# Reading a Nanobody Interface on a Rieske Domain, One Substitution at a Time

Target, a Rieske 2Fe-2S domain-containing protein from a Deltaproteobacteria bacterium: MSVETPQQDPNPARQGSPRRSWLWKVGVYGLGAAFVQAVWSTFRFARATVSYGPPKKFNLGPLERFAPGLTTFVEGAGVFVKRDEQGVRAMSAVCTHLGCTVRSEGSGFVCPCHGSRYDEEGHVVSGPAPDPLAFYELKQDGKRHLVVDLARPVDPKTRLRGT

Starting binder, a nanobody: QVQLQESGGGLVQPGGSLRLSCIASGRTLSIYMMGWFRQVPGKERTFVSGISLKDDKKYYVNSVKGRFTISRDRAKNTVYLQMNSLKPEDTAVYYCAAARSRFEDWYWGQGTQVTVSS

Backbone model:
């Protein structure tokens, strides 16, 4: 009675691949690195945003930039610079209704959003705006540049002298 | 469009004099003010003197009062800047400028060099 020695195939369960484990490790490290990069980028972006609130002081440049007898819009600061023989003033360009920027029209100003109209001194002439345009404190720095402080409203008659 | 042409710049010794001219052409009937600015390299253009074409009111920066005189010739559409007692700090490129309203940006000429040196 002959008994054949069984021949067994290799057990499939023992065929783990080092390349499969290595690929999984590369994938995990790749995702981890991307996550760290994303967190770092978000932190640097958020930190920069948090470090800078909206500026309240703006350098408008040298006083001599502004011609006497003209009103000059300074877009970055949202003000009109009014210079005359009595000195210089900074008037808000921000409509007192809902904060749109007014534009010059005739001798005064108009808000394009809801049609509020202001005279040349910033008083409301018509429309929904409840208050006059504000005036802000002006100072000269050590380089004789005008600096407006949007946190410090002043009386409309206030002038910085130093033409 | 308004076109501006300056002339009269040059080299002069301290204490000397120059007369700048600016001829306006094109749509000159709508000009509200004409004047002069100056620019030193690396710095912003700064106001020197101006004249309102509506009432002939004249304006000067403090550093030039008593030394510079602005005037105009209505018939020639020309504005003049007489510069006397020139100082080295007056050295700059001088630009003629025109404003069409009390709120508008300036139209500019090409500029003329004024150099005050010993």
């Amino acid at each position: 009675m002959s008994v054949e020695t069984p021949q067994q195939d290799p057990n499939p369960a023992r065929q783990g691949s080092p390349r499969r484990s290595w690929l999984w490790k590369v994938g995990v490290y790749g995702l981890g690195a991307a996550f760290v990069q994303a967190v770092w980028s978000t932190f640097r972006f958020a930190r920069a945003t948090v470090s800078y609130g909206p500026p309240k002081k703006f350098n408008l440049g040298p006083l001599e930039r502004f011609a006497p007898g003209l009103t000059t819009f300074v877009e970055g600061a949202g003000v009109f610079v009014k210079r005359d023989e009595q000195g210089v003033r900074a008037m808000s360009a921000v409509c007192t209704h809902l904060g749109c920027t007014v534009r010059s029209e005739g001798s005064g100003f108009v808000c394009p959003c809801h049609g509020s109209r202001y005279d040349e001194e910033g008083h409301v002439v018509s429309g929904p705006a409840p208050d006059p345009l504000a005036f802000y404190e002006l100072k000269q720095d050590g380089k004789r540049h005008l600096v407006v402080d949007l946190a410090r409203p002043v009386d409309p008659k206030t002038r910085l002298r130093g033409t | 469009q308004v076109q501006l042409q300056e002339s009269g710049g040059g080299l002069v010794q301290p204490g000397g004099s120059l007369r700048l001219s600016c001829i306006a052409s094109g749509r000159t009937l709508s000009i509200y003010m004409m004047g002069w600015f100056r620019q030193v390299p690396g710095k912003e253009r700064t106001f020197v003197s101006g004249i309102s074409l509506k009432d002939d009111k004249k304006y000067y920066v403090n550093s030039v009062k008593g030394r510079f005189t602005i005037s105009r010739d209505r018939a020639k559409n020309t504005v003049y800047l007489q510069m006397n007692s020139l100082k080295p700090e007056d050295t700059a490129v001088y630009y003629c400028a025109a404003a069409r309203s009390r709120f508008e940006d300036w139209y500019w000429g090409q500029g003329t060099q004024v150099t005050v040196s010993s």

Both chains were numbered sequentially from their first residue, so the binder numbers do not follow an antibody scheme. Every structure here was modelled, and each change in binding was likewise predicted, not measured.

The target site was built around the stretch from Glu64 to Thr71, with a second surface near Ser104, Ser107 and Phe109. In the starting model, binder Tyr32, Met33 and Trp106 met target Leu70, and Trp106 also touched Ala67. Binder Phe47 paired backbone to backbone with target Glu64 and lay against Ala67 and Pro68. Binder Tyr59 covered Pro68 and Gly69, while Lys57 sat near Glu85. In CDR3, binder Arg102 paired with the Thr71 backbone and Phe103 rested among Thr71, Ser104, Ser107 and Phe109.

Each candidate below was compared with the incumbent, the best design up to that point.

## 1. Glu104Gln

Binder Glu104, in CDR3, had no steady contact with the target in the starting model. The substitution exchanged its acid for a neutral amide of nearly the same size.

Taken alone, the Glu104Gln variant was predicted to bind the target about as tightly as the incumbent, which was kept. In the model, Gln104 hydrogen-bonded to the backbones of target Arg65 and Ala67 and to Thr72, paired with the Thr71 backbone, and packed against Leu70 and Thr72. The contacts do not explain why so many additions brought no predicted gain.

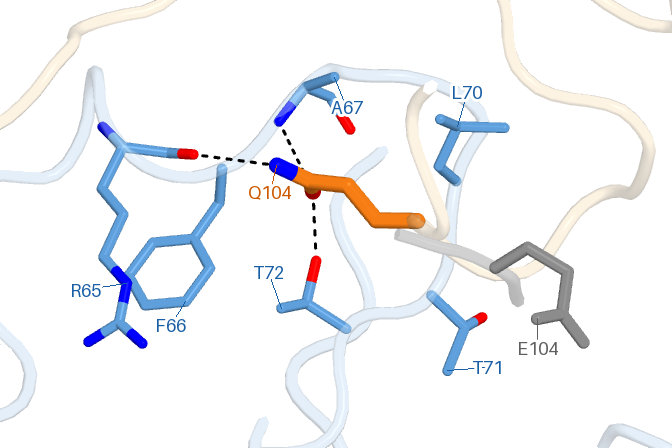
Glu104Gln with target Arg65, Phe66, Ala67, Leu70, Thr71 and Thr72; the old side chain is gray, the new one orange and the target blue. The close-ups each come from a single predicted structure, whose polar contacts are dashed; the text follows the consensus of the predictions, so the two can differ.

## 2. Arg102Pro

Binder Arg102, also in CDR3, paired backbone to backbone with target Thr71 and formed a salt bridge with target Glu120. Proline offered no charge.

The CDR3 substitution Arg102Pro was predicted to leave binding to the target as it was, and the incumbent stayed. Pro102 kept the backbone pairing with Thr71 but lost the salt bridge, which perhaps contributed little to the predicted affinity.

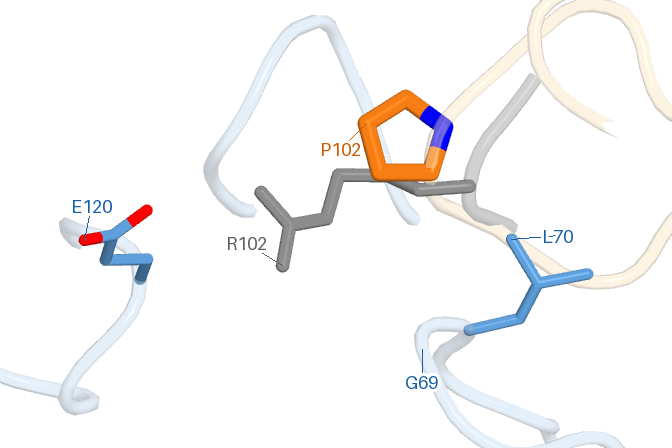
Arg102Pro with target Gly69, Leu70 and Glu120.

## 3. Tyr32Asp

Binder Tyr32, in CDR1, laid its ring against target Leu70. Aspartate was shorter and negatively charged.

Computed for Tyr32Asp: much weaker binding to the target. The incumbent was retained. The model gave no reliable placement, so there were no new contacts to read. A likely reason is that a small charged group cannot replace an aromatic ring against leucine.

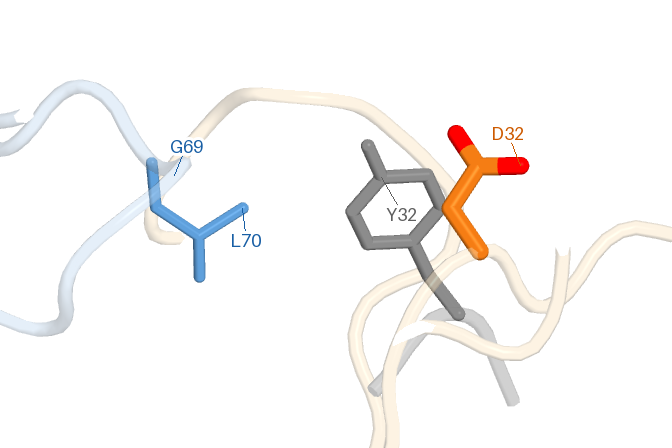
Tyr32Asp with target Gly69 and Leu70.

## 4. Arg102Tyr

This candidate returned to binder Arg102, with its Thr71 backbone pairing and its salt bridge to target Glu120, and put an aromatic ring there.

With Arg102Tyr, the predicted hold of the binder on the target loosened, and the incumbent stood. The placement was again too uncertain to interpret. Losing the charge is a poor explanation by itself, since proline lacked it too and came out level; the bulk of the ring may have suited this spot badly.

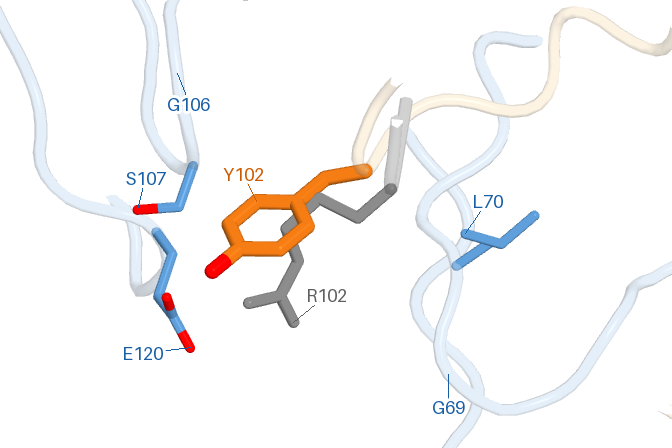
Arg102Tyr with target Gly69, Leu70, Gly106, Ser107 and Glu120.

## 5. Tyr59His

Binder Tyr59, in CDR2, packed on target Pro68 and Gly69. Histidine kept an aromatic ring, but a smaller and more polar one.

Modeling suggested that, upon Tyr59His, the binder retained its affinity for the target. The incumbent was unchanged. His59 still met Pro68 but no longer Gly69, so the smaller ring was apparently sufficient here.

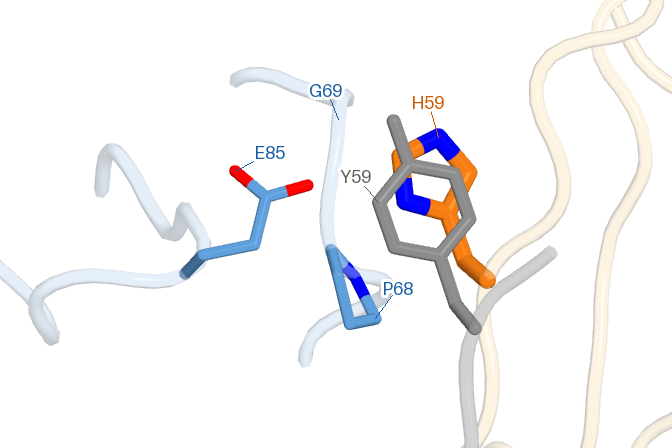
Tyr59His with target Pro68, Gly69 and Glu85.

## 6. Met33Tyr

Binder Met33, in CDR1, touched only target Leu70. Tyrosine brought a broad ring and a hydroxyl group.

Taken alone, the Met33Tyr variant was predicted to bind the target more tightly than the incumbent, and it became the new incumbent. Tyr33 packed on target Ala67 and Leu70, and its side chain hydrogen-bonded to the Pro68 backbone. Elsewhere, binder Arg102 exchanged its Glu120 salt bridge for a hydrogen bond to the Gly108 backbone, Phe103 reached Phe80, and Glu104 reached Phe66. The likely benefit was a residue that could both cover a nonpolar surface and form a hydrogen bond.

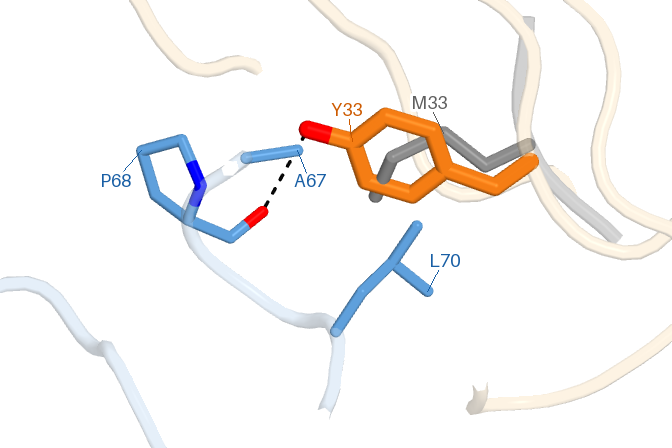
Met33Tyr with target Ala67, Pro68 and Leu70.

## 7. Tyr33Glu

The newly installed binder Tyr33, with its packing on Ala67 and Leu70 and its hydrogen bond to Pro68, was replaced by a flexible acid.

The CDR1 substitution Tyr33Glu was predicted to weaken binding to the target greatly, so Tyr33 was kept. No dependable pose emerged. The plausible cause is a negative charge set where a ring had covered alanine and leucine.

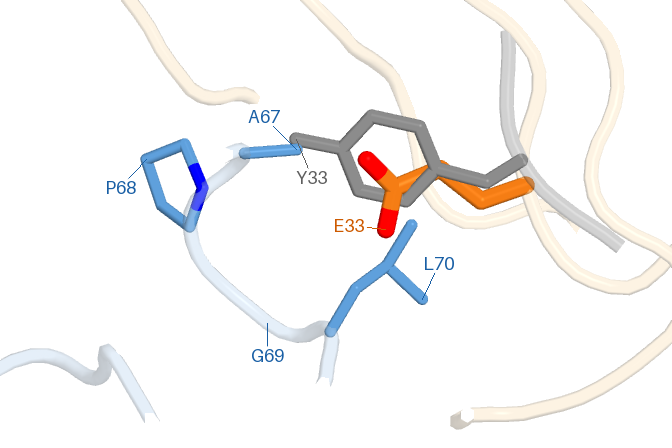
Tyr33Glu with target Ala67, Pro68, Gly69 and Leu70.

## 8. Arg102Pro

The proline substitution was tried again, now beside Tyr33. In this incumbent, the side chain of binder Arg102 hydrogen-bonded to the backbones of target Gly106, Ser107 and Gly108 and packed on Ser107, though it also lay near the like-charged Lys82. Its own backbone paired with Thr71.

Computed for Arg102Pro: essentially unaltered binding to the target. The incumbent stayed. Pro102 preserved the Thr71 pairing and the Ser107 contact. Relief from the nearby lysine may have offset the lost hydrogen bonds.

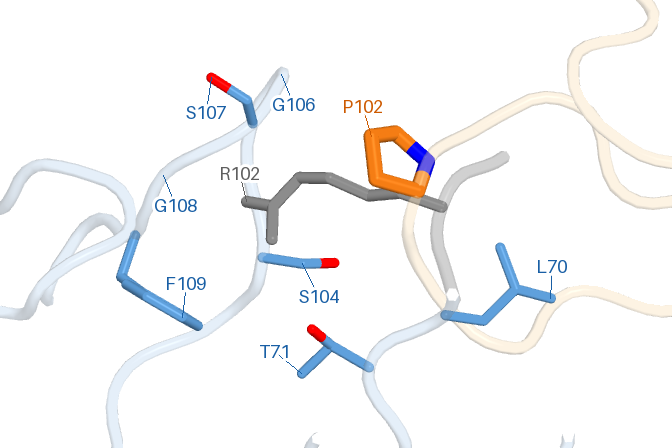
Arg102Pro with target Leu70, Thr71, Ser104, Gly106, Ser107, Gly108 and Phe109.

## 9. Glu104Leu

With Tyr33 present, binder Glu104 had become well engaged: it packed on target Phe66, Ala67, Leu70 and Thr72, hydrogen-bonded to Thr72 and the Ala67 backbone, and paired with the Thr71 backbone. Leucine was similar in bulk but wholly nonpolar.

With Glu104Leu, the predicted hold of the binder on the target loosened greatly, and the candidate was set aside. Leu104 packed on Leu70, Thr71 and Thr72 but made no hydrogen bonds. Binder Arg102 also lost its backbone pairing with Thr71, and Lys57 its contact with Glu85. A side chain unable to hydrogen-bond was probably a poor match for this polar setting.

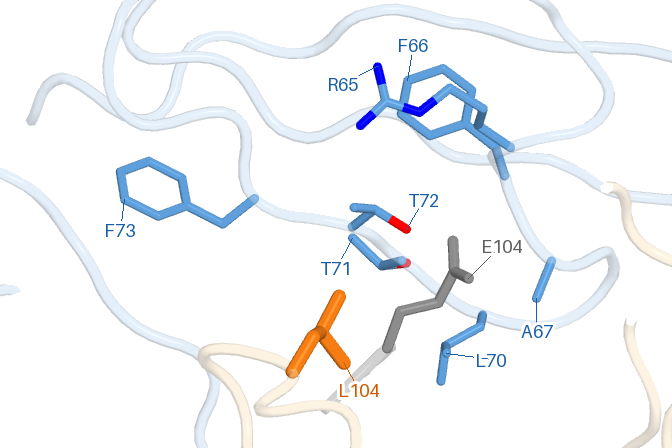
Glu104Leu with target Arg65, Phe66, Ala67, Leu70, Thr71, Thr72 and Phe73.

## 10. Tyr33His

Binder Tyr33 still packed on target Ala67 and Leu70 and hydrogen-bonded to the Pro68 backbone. Histidine tested a smaller polar ring.

Modeling suggested that, upon Tyr33His, the binder lost much of its affinity for the target. Tyr33 remained. His33 touched only Leu70. Binder Arg102 returned to Glu120 and gave up its bonds to the Ser107 and Gly108 backbones, while Glu104 left Phe66. The smaller ring probably covered too little of the surface.

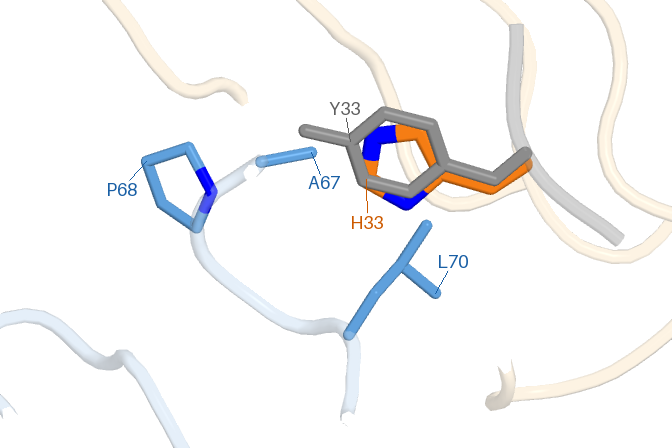
Tyr33His with target Ala67, Pro68 and Leu70.

## 11. Glu104Gln

The first substitution was repeated with Tyr33 in place. Binder Glu104 now had the packing and hydrogen bonds described under Candidate 9.

Taken alone, the Glu104Gln variant was predicted to bind the target more tightly than the incumbent, and it was carried forward. Gln104 hydrogen-bonded to the backbones of target Arg65 and Ala67 and to Thr72, and kept its pairing with Thr71. It packed on Phe66, Leu70 and Thr72, though no longer on Ala67, and binder Arg102 gained a hydrogen bond to Ser104. A neutral amide may suit this site better than an acid, but the level result in Candidate 1 suggests that the benefit depends on the surroundings.

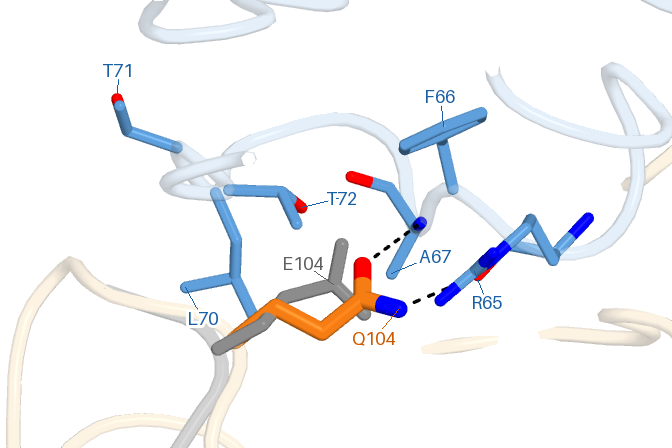
Glu104Gln with target Arg65, Phe66, Ala67, Leu70, Thr71 and Thr72.

## 12. Tyr33Trp

Binder Tyr33 now packed on target Ala67, Gly69 and Leu70 and kept its bond to the Pro68 backbone. Tryptophan was aromatic too, but larger and without the hydroxyl.

The CDR1 substitution Tyr33Trp was predicted to weaken binding to the target greatly, and the incumbent held. The model settled on no trustworthy pose. Excess size is one plausible reason.

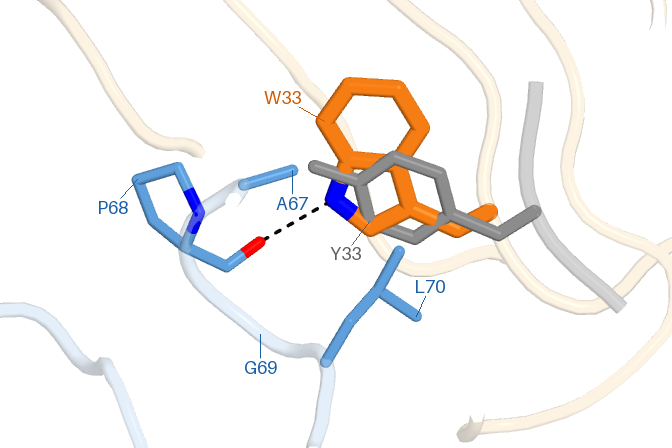
Tyr33Trp with target Ala67, Pro68, Gly69 and Leu70.

## 13. Tyr59Arg

Binder Tyr59 packed on target Pro68, Gly69 and Glu85. Arginine offered a positive charge near that glutamate.

Computed for Tyr59Arg: weaker binding to the target. The incumbent was kept. Arg59 did form a salt bridge with Glu85 and still touched Pro68, but binder Arg102 lost its hydrogen bonds to Ser104 and to the Gly106 and Gly108 backbones, regaining only the Glu120 salt bridge. The new charge pair apparently did not repay the loss of the ring and these distant changes.

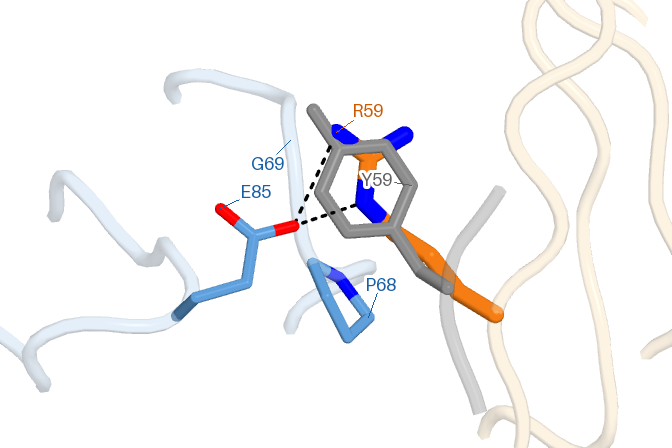
Tyr59Arg with target Pro68, Gly69 and Glu85.

## 14. Phe103Asn

Binder Phe103, in CDR3, packed on target Thr71, Phe80, Ser104 and Phe109. Asparagine was small and polar.

With Phe103Asn, the predicted hold of the binder on the target loosened, so Phe103 stayed. Asn103 contacted only Ser104, with a hydrogen bond. Binder Arg102 shifted as it had in Candidate 13. One polar bond probably could not make up for the ring's lost contact with two target phenylalanines.

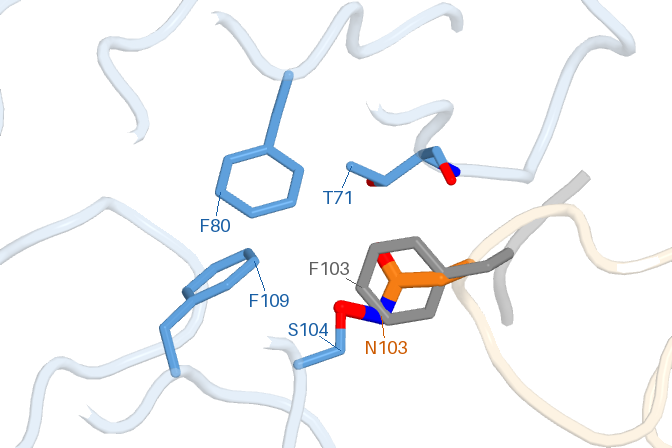
Phe103Asn with target Thr71, Phe80, Ser104 and Phe109.

## 15. Trp106Phe

Binder Trp106, in CDR3, packed on target Ala67 and Leu70. Phenylalanine kept the aromatic character in a smaller ring.

Modeling suggested that, upon Trp106Phe, the binder gained affinity for the target, and this candidate became the incumbent. Phe106 met the same two residues, and binder Gln104 now also packed on Ala67. These contacts explain the gain only in part; less crowding is possible.

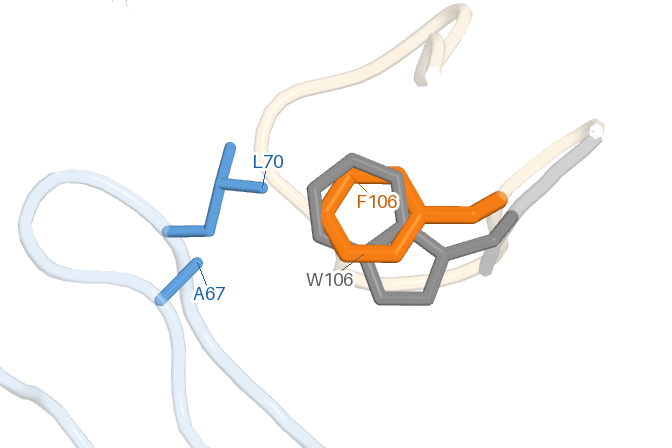
Trp106Phe with target Ala67 and Leu70.

## 16. Tyr33Gln

Binder Tyr33 packed on target Ala67, Pro68, Gly69 and Leu70 and hydrogen-bonded to the Pro68 backbone. Glutamine could form hydrogen bonds but had no ring.

Taken alone, the Tyr33Gln variant was predicted to bind the target less tightly than the incumbent, which was kept. Gln33 preserved the Pro68 bond but packed only on Leu70, and binder Phe106 lost Ala67. The hydrogen bond alone was evidently not enough in the model.

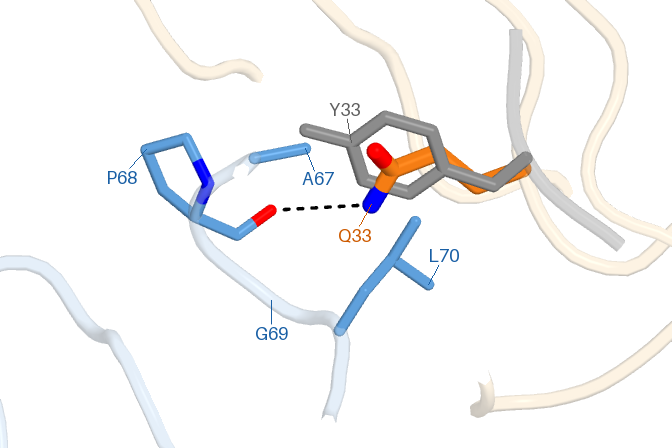
Tyr33Gln with target Ala67, Pro68, Gly69 and Leu70.

## The final design

The best design was therefore Candidate 15, which carried Met33Tyr, Glu104Gln and Trp106Phe. It was predicted to bind far more tightly than the starting nanobody.

Final binder: QVQLQESGGGLVQPGGSLRLSCIASGRTLSIYYMGWFRQVPGKERTFVSGISLKDDKKYYVNSVKGRFTISRDRAKNTVYLQMNSLKPEDTAVYYCAAARSRFQDFYWGQGTQVTVSS

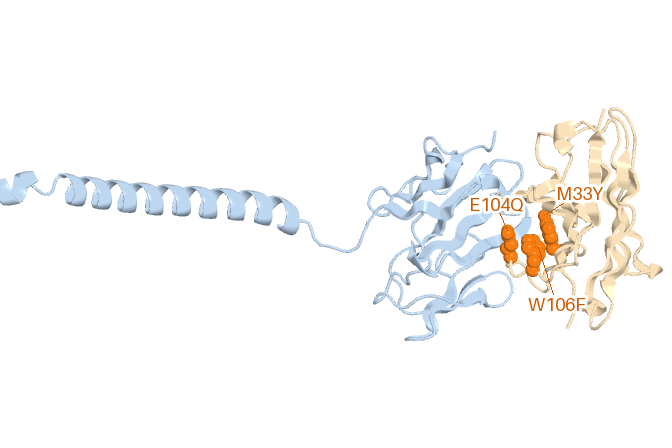
The whole final complex, with the target pale blue, the binder pale orange and the side chains that differ from the start shown as orange spheres.

## What this target wants from a binder

The predictions favored a binder that covered the nonpolar surface of target Ala67, Pro68 and Leu70 with well-sized aromatic rings. Position 33 was the most exacting: tyrosine, which joined packing to a hydrogen bond, was preferred over methionine, glutamate, histidine, tryptophan and glutamine. Position 32 also favored tyrosine over aspartate, and position 106 favored phenylalanine over tryptophan.

Position 104 called for a side chain able to hydrogen-bond with the strand around Thr71. Glutamine was favored once Tyr33 was present, and leucine was to be avoided. Position 103 favored phenylalanine, facing target Phe80 and Phe109, over asparagine.

Other positions were more tolerant. At 59, histidine matched tyrosine in the original background, whereas arginine was disfavored in a later one. At 102, proline matched arginine twice, but tyrosine did not. Binder Phe47 and Lys57 also made contacts, at Glu64 to Pro68 and at Glu85, but were never varied, so their importance remains open.